A Three-Helix Minibinder Against a SnoaL-Like Domain

A tryptophan on a β-strand offered both a broad aromatic face and a hydrogen-bond donor at the binding site of the target, a SnoaL-like domain-containing protein from Thermoleophilia. The binder was a 66-residue miniprotein of three helices. All structures and binding effects described here were computed, not measured in a laboratory.

Target: MDALVDGHYRAEESGDLEAIVDGFTADAQHDVVGRPGDALHGGDQIAGFYRALFEEMRIDRFEPVRRWYGDDHVVDESILHATANGHPFGLEGRGRPVRSRFLHIFDFTDGLISRESAWIDLAAIQQQLSD

Starting binder: MDIESLTREELLALYEESQEIKREAFDIVREDRDLSADEIAALLYEASEKSKFGQFYVWERYQALQ

The predicted pose of the binder on its target:
């Protein structure tokens, strides 16, 4: 389980859409909790999400904090370090660094990620990018 | 209640409430060393259900108003 989570974070940090999608099952779900609508399904929707995200910010590092292990899932606590090159969340990034605490739940099926759910400290990002 | 009927002030209040709910859950995760992965997952999903609308949705609507 650790290798899959760590590999997923390394793919995000490199901005490699193919590597990101390859870590998921064919019908995997991706959910940033609190967004309108249902979770994303499948590699095309997941790639589309990350393509749009990378227009707004570069993922610099997921700093490890703690992990909890279930039978077929992992809860990961990490700190995101990103560079706001665009207009994340409608706020002028101006190339500024942002830090945000993330809690992720990763579910696994057949040695791949079958679902990623993310709880993001949005208020912290907004405060760092607000004038 | 439709999110589109809320005033800017009501949206800000909902946004702040959703952040407090999430902060409380995150603090429990940080402080309670005996939680299992299943218990943390349940806590996080329960916190999400306490919000009337998702925090990102509320924020997007708030920004759309002048």
């Amino acid at each position: 389980m650790d290798a899959l989570v760590d590999g997923h974070y390394r793919a995000e940090e490199s901005g490699d859409l193919e590597a990101i999608v390859d870590g998921f099952t064919a019908d995997a779900q991706h959910d940033v909790v609190g967004r309108p609508g249902d979770a994303l399904h499948g590699g095309d929707q997941i790639a589309g999400f990350y393509r749009a995200l990378f227009e707004e910010m570069r993922i610099d590092r997921f700093e490890p904090v703690r992990r909890w292990y279930g039978d077929d899932h992992v809860v990961d606590e990490s700190i995101l370090h990103a560079t706001a090159n665009g207009h994340p969340f409608g706020l002028e990034g101006r190339g500024r660094p942002v830090r945000s605490r993330f809690l992720h739940i990763f579910d696994f099926t057949d040695g791949l990620i079958s679902r990623e759910s993310a709880w993001i400290d949005l208020a912290a990002i907004q405060q760092q990018l607000s004038d | 209640m439709d999110i589109e009927s809320l005033t800017r002030e009501e949206l800000l209040a909902l946004y702040e409430e959703s952040q407090e709910i999430k902060r409380e859950a995150f603090d429990i995760v940080r402080e309670d060393r005996d939680l299992s992965a299943d218990e943390i997952a349940a806590l996080l999903y329960e916190a999400s259900e306490k919000s009337k609308f998702g925090q990102f949705y509320v924020w997007e609507r708030y920004q759309a108003l002048q």

That tryptophan, the target's W119, lay among strand residues including W68, R101 and L103, which faced the binder's first two helices. The third helix met the target's loops around G34 and F89. Each step swapped binder residues and was compared with the reference, the best design up to that point.

The first step was I40P+G54S. I40, in helix 2, had rested on the target's W68 and V75, while G54, in a loop, had only grazed target G34. The variant's affinity was estimated to be far below that of the reference. No reliable bound arrangement emerged. Proline lacks the amide hydrogen a helix needs, and serine restricts a loop more than glycine, so either swap might have been responsible.

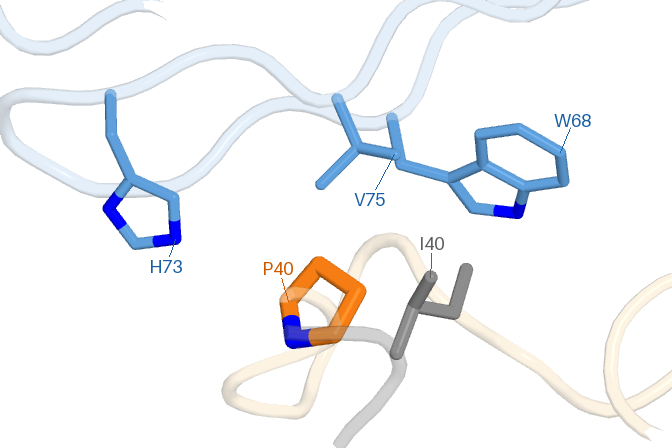
I40P overlaid on the earlier design's pose near target W68, H73 and V75, with the old side chain gray, the new one orange and target residues blue. Throughout, dashed lines are the polar contacts of just the one model drawn; only those that persist from model to model count as bonds in the text.

R30N changed a helix 1 arginine that hydrogen-bonded through its backbone to the target's R66 and sat near the like-charged R101. The predicted association was disfavored relative to the reference. The variant's placement was uncertain, leaving unexplained why removing an apparent repulsion did not help; asparagine's weak preference for helices was one possibility.

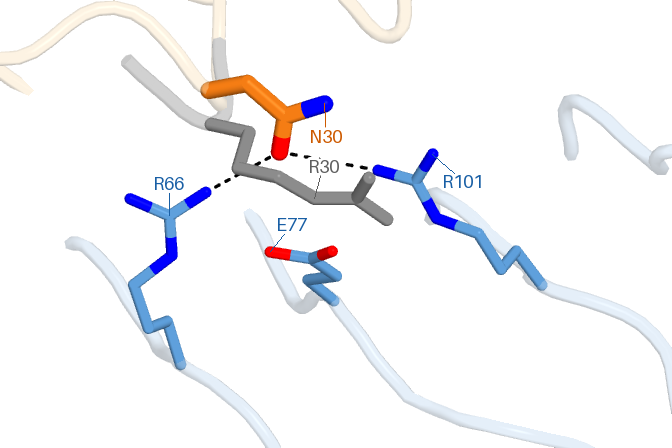
R30N beside target R66, E77 and R101.

F26Y added a hydroxyl to a helix 1 ring that lay against the target's R101, L103 and W119. Following the swap, modelled binding was reduced. No dependable pose was found, but a polar tip may have been hard to accommodate in this snug patch.

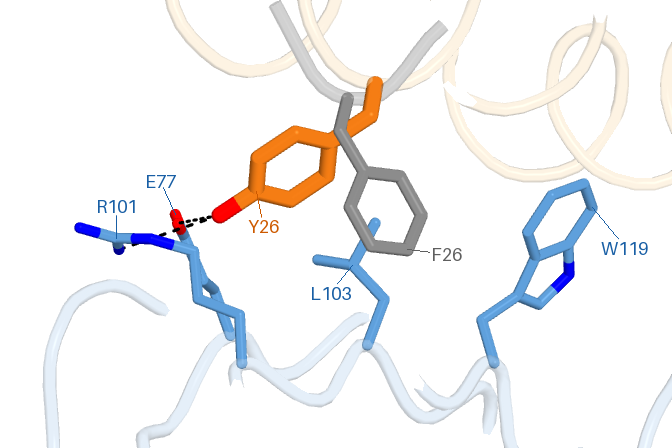
F26Y among target E77, R101, L103 and W119.

D38H replaced the helix 2 aspartate that hydrogen-bonded to the target's H73. Affinity was estimated to be lower than that of the reference. The complex could not be modelled with confidence, though a bulkier, rigid ring plausibly fitted poorly beside the target's histidine.

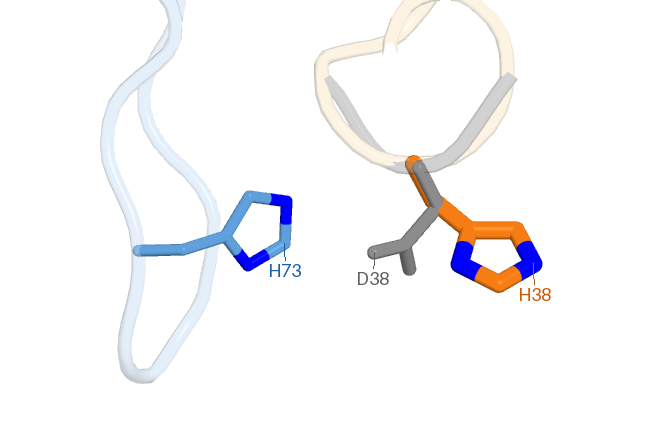
D38H next to target H73.

L44F altered a helix 2 leucine that touched the target's L103 and W119, its backbone hydrogen-bonding to the latter. The computed association was favored over the reference, and F44 was carried forward. The ring kept those contacts and perhaps covered the hydrophobic patch more fully. Shifts elsewhere clouded that reading: binder Q19 gained a hydrogen bond to the backbone of target A123, while binder F26 traded target W119 for E77.

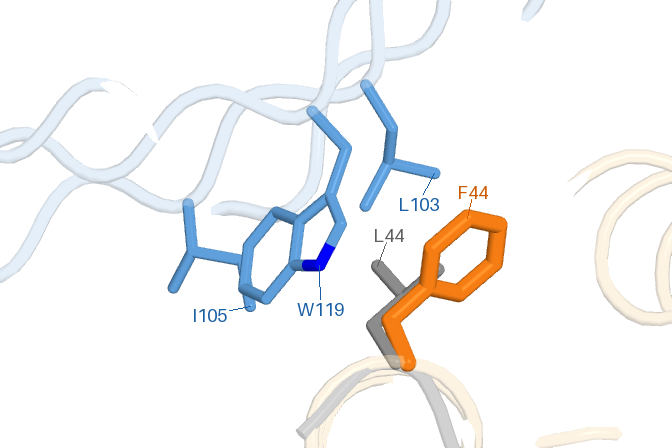
L44F with target L103, I105 and W119.

Q19R then changed that helix 1 glutamine, which both leaned on target A123 and bonded to its backbone. Following the swap, predicted binding was reduced. Arginine still touched A123 but lost the bond, and binder Q55 and Q63 lost theirs to the target's backbone. A long, charged side chain may have been awkward against the target's helix.

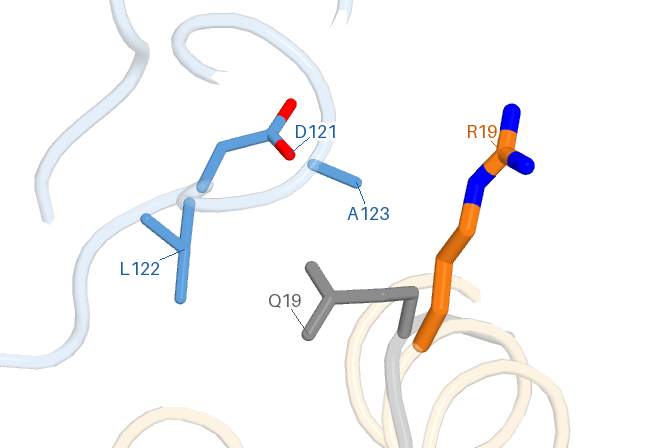
Q19R near target D121, L122 and A123.

A37I enlarged a helix 2 alanine lying on the target's W68 and Y69. Estimated affinity was close to that of the reference, which was retained. Isoleucine also reached target G70, H73, V74 and V75, but binder I40 lost touch with V75, so the extra bulk seemingly redistributed packing without improving it.

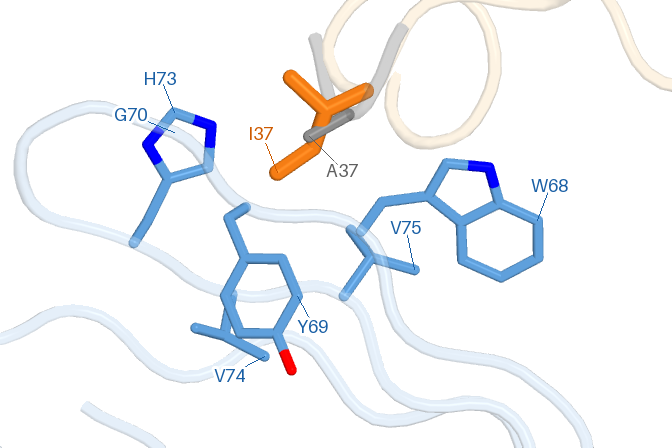
A37I against target W68, Y69, G70, H73, V74 and V75.

Q19N shortened the glutamine bonded to the backbone of target A123 by one methylene. The modelled association was favored, and this variant became the reference. Asparagine stayed against A123 yet lost the hydrogen bond, as arginine had. The contacts did not explain the gain, although the two swaps together suggested that compactness mattered more than that bond.

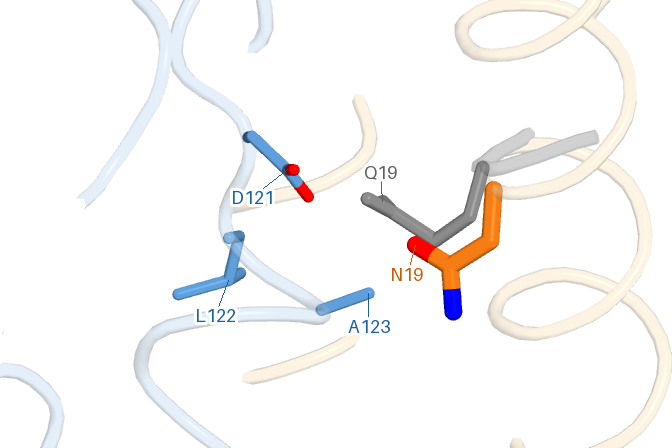
Q19N near target D121, L122 and A123.

D38N removed the charge from the aspartate paired with target H73. Following the swap, computed binding was essentially unaltered, and D38 stayed. The similarly shaped asparagine preserved the hydrogen bond, implying that the charge was dispensable.

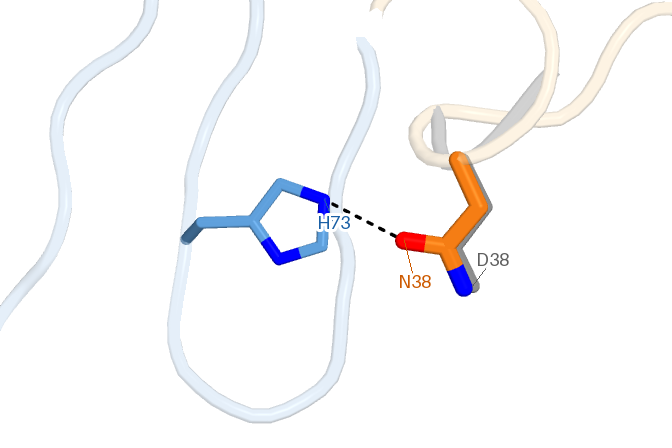
D38N next to target H73.

V29F put a ring in place of a helix 1 valine that touched the target's W68 and hydrogen-bonded through its backbone to R66. Affinity was estimated to be lower than that of the reference. Phenylalanine extended to target E77 and L103, and binder R30 gained a salt bridge with E77, but the bond to R66 disappeared. The ring probably held the helix away from that arginine.

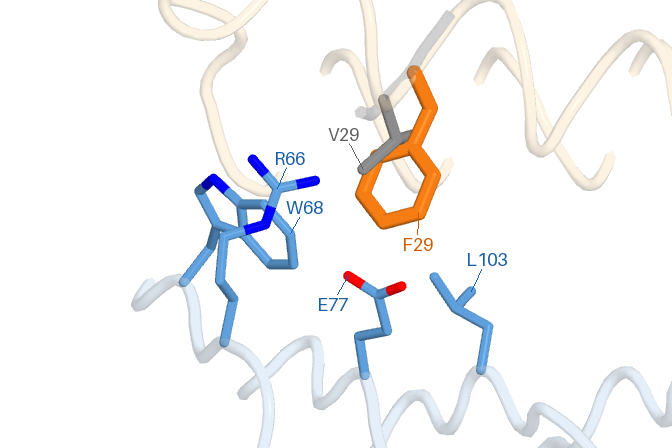
V29F among target R66, W68, E77 and L103.

Q55E introduced a charge in helix 3, where glutamine had rested on the target's L122 and shared a backbone-to-backbone hydrogen bond with G34. The predicted association was disfavored. Glutamate lost that bond, and binder W59 slipped off L122. New salt bridges, from binder R23 and D27 to target D121 and R101 respectively, did not compensate, perhaps because a carboxylate was costly beside the leucine.

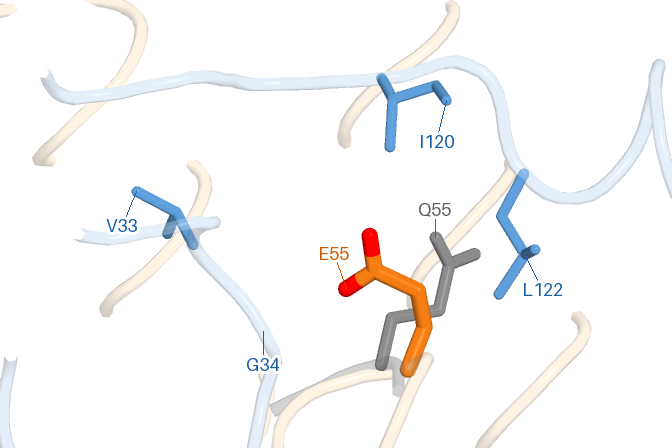
Q55E with target V33, G34, I120 and L122.

F44W enlarged the ring seated on the target's L103 and W119. Following the swap, modelled binding was sharply reduced. Tryptophan additionally reached target I105, but binder K22 lost its hydrogen bond to the backbone of target I120, and binder Y45 and N19 left target W119 and A123 respectively. The indole seemed too large, displacing its neighbors.

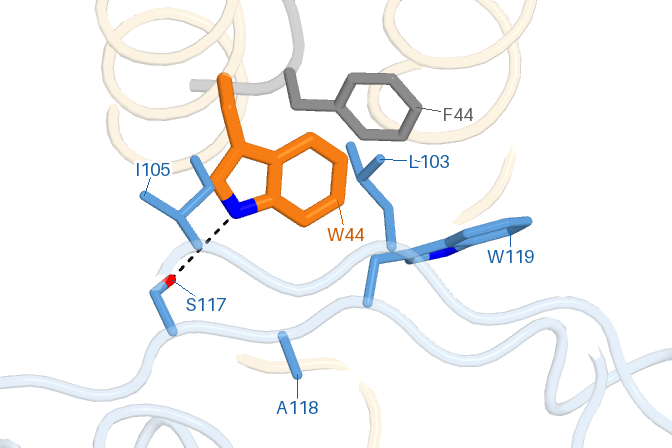
F44W with target L103, I105, S117, A118 and W119.

F26M substituted a flexible chain for the ring now lying on the target's R101, F102 and L103. Estimated affinity fell below that of the reference. Methionine kept R101 and L103 but missed F102. Together with the tyrosine result, this suggested a preference for a flat, wholly nonpolar ring.

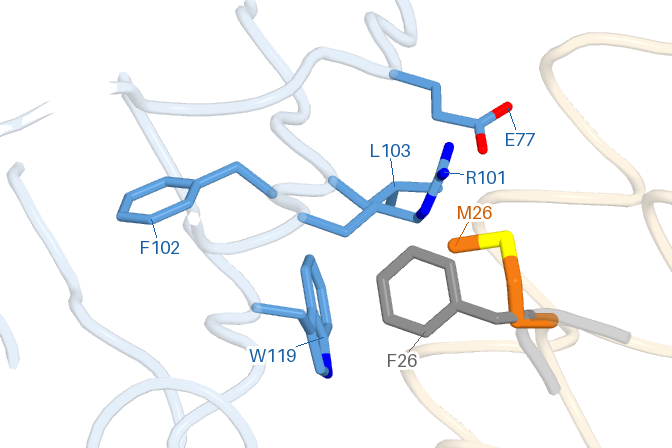
F26M among target E77, R101, F102, L103 and W119.

S48K replaced the helix 2 serine that hydrogen-bonded to target W119. The computed association was on par with the reference, and serine was kept. Lysine gave up that bond, touched target V33 and formed a salt bridge with D31, but also approached the target's positive R115. These effects may have cancelled.

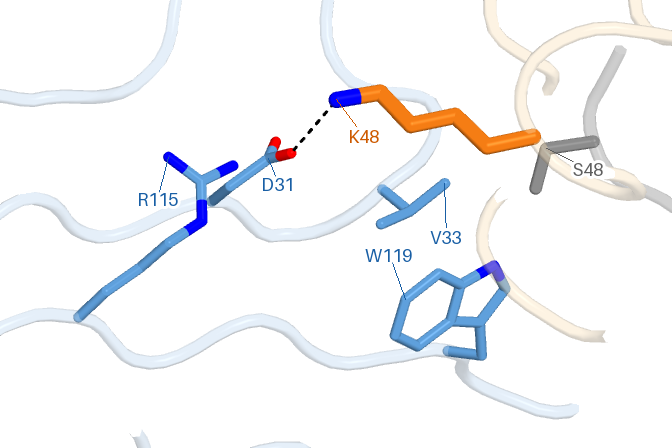
S48K near target D31, V33, R115 and W119.

D38Q+Q63R changed both the partner of target H73 and a helix 3 glutamine bonded to the backbone of target G90. Following the swaps, predicted binding was about the same, and neither was adopted. R63 maintained the bond to G90, whereas Q38 merely brushed H73. Unless the swaps offset each other, the histidine bond was not essential.

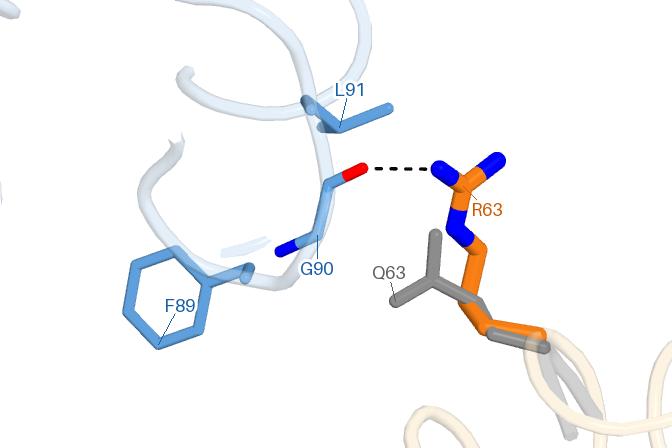
Q63R beside target F89, G90 and L91.

F44L restored the original leucine in place of the ring on target L103 and W119, now with binder N19 present. Affinity was estimated to be close to that of the reference, so F44 remained. Leucine covered the same residues and made a backbone hydrogen bond to W119, while binder F26 and V29 regained target W119 and L103 respectively. Phenylalanine's earlier advantage thus appeared modest or dependent on context.

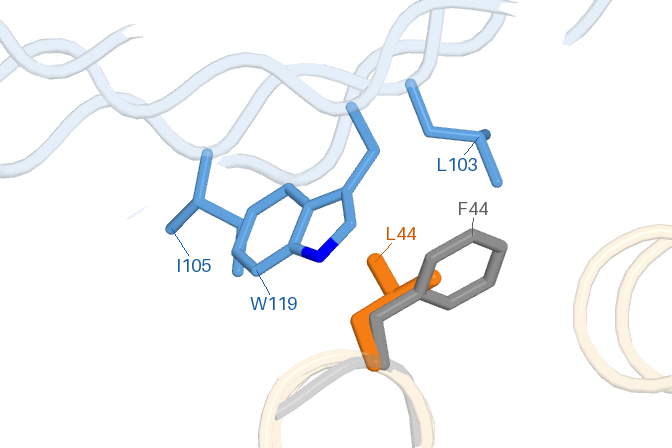
F44L with target L103, I105 and W119.

V29A+Y57Q trimmed the valine that met target W68 and R66, and replaced a helix 3 tyrosine that lay on target P36 and paired its backbone with that of G34. The modelled association was favored over the reference, and both swaps were kept. The new residues preserved all these contacts, and binder Y45 picked up target I105. A smaller residue 29 may have let helix 1 settle, consistent with the phenylalanine result, but neither swap could be credited alone.

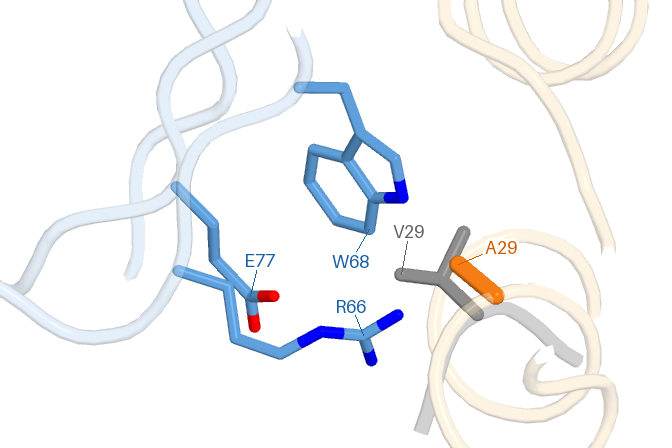
V29A near target R66, W68 and E77.

The best design overall carried Q19N+V29A+L44F+Y57Q. It was predicted to bind far better than the starting binder, with a confidently modelled interface.

Final binder: MDIESLTREELLALYEESNEIKREAFDIAREDRDLSADEIAALFYEASEKSKFGQFQVWERYQALQ

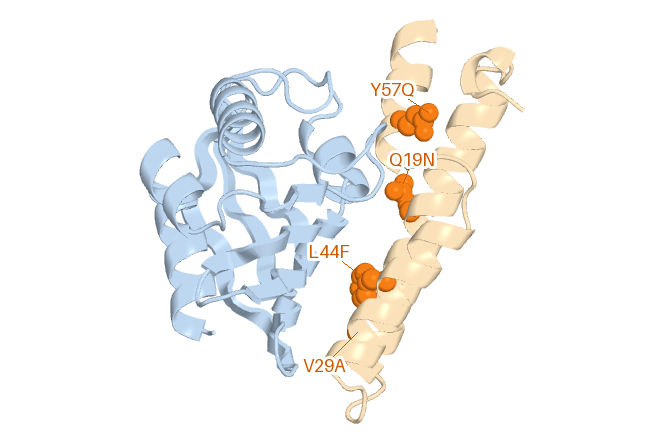
The final complex, with the target pale blue, the binder pale orange and side chains differing from the start as orange spheres.

The predictions favored a closely fitted hydrophobic center over the target's L103 and W119: phenylalanine rather than tyrosine or methionine at binder position 26, and phenylalanine or leucine, but not tryptophan, at 44. They favored a compact amide at 19 over arginine, a small side chain at 29, and neutral glutamine over glutamate at 55. Binder I40 remained on target W68 and V75, and the binder's Y45, F56 and W59, never varied, supplied aromatic packing against the target's strands and loops.

Hydrogen bonds from the backbone of binder residues 55 to 57 to target G34, and from that of residue 29 to target R66, appeared worth preserving. Binder positions 37, 48 and 63 tolerated the swaps tried, as did 38 apart from histidine. The predictions argued against asparagine at 30, against proline at 40 combined with serine at 54, and against adding bulk or salt bridges at the expense of existing backbone hydrogen bonds.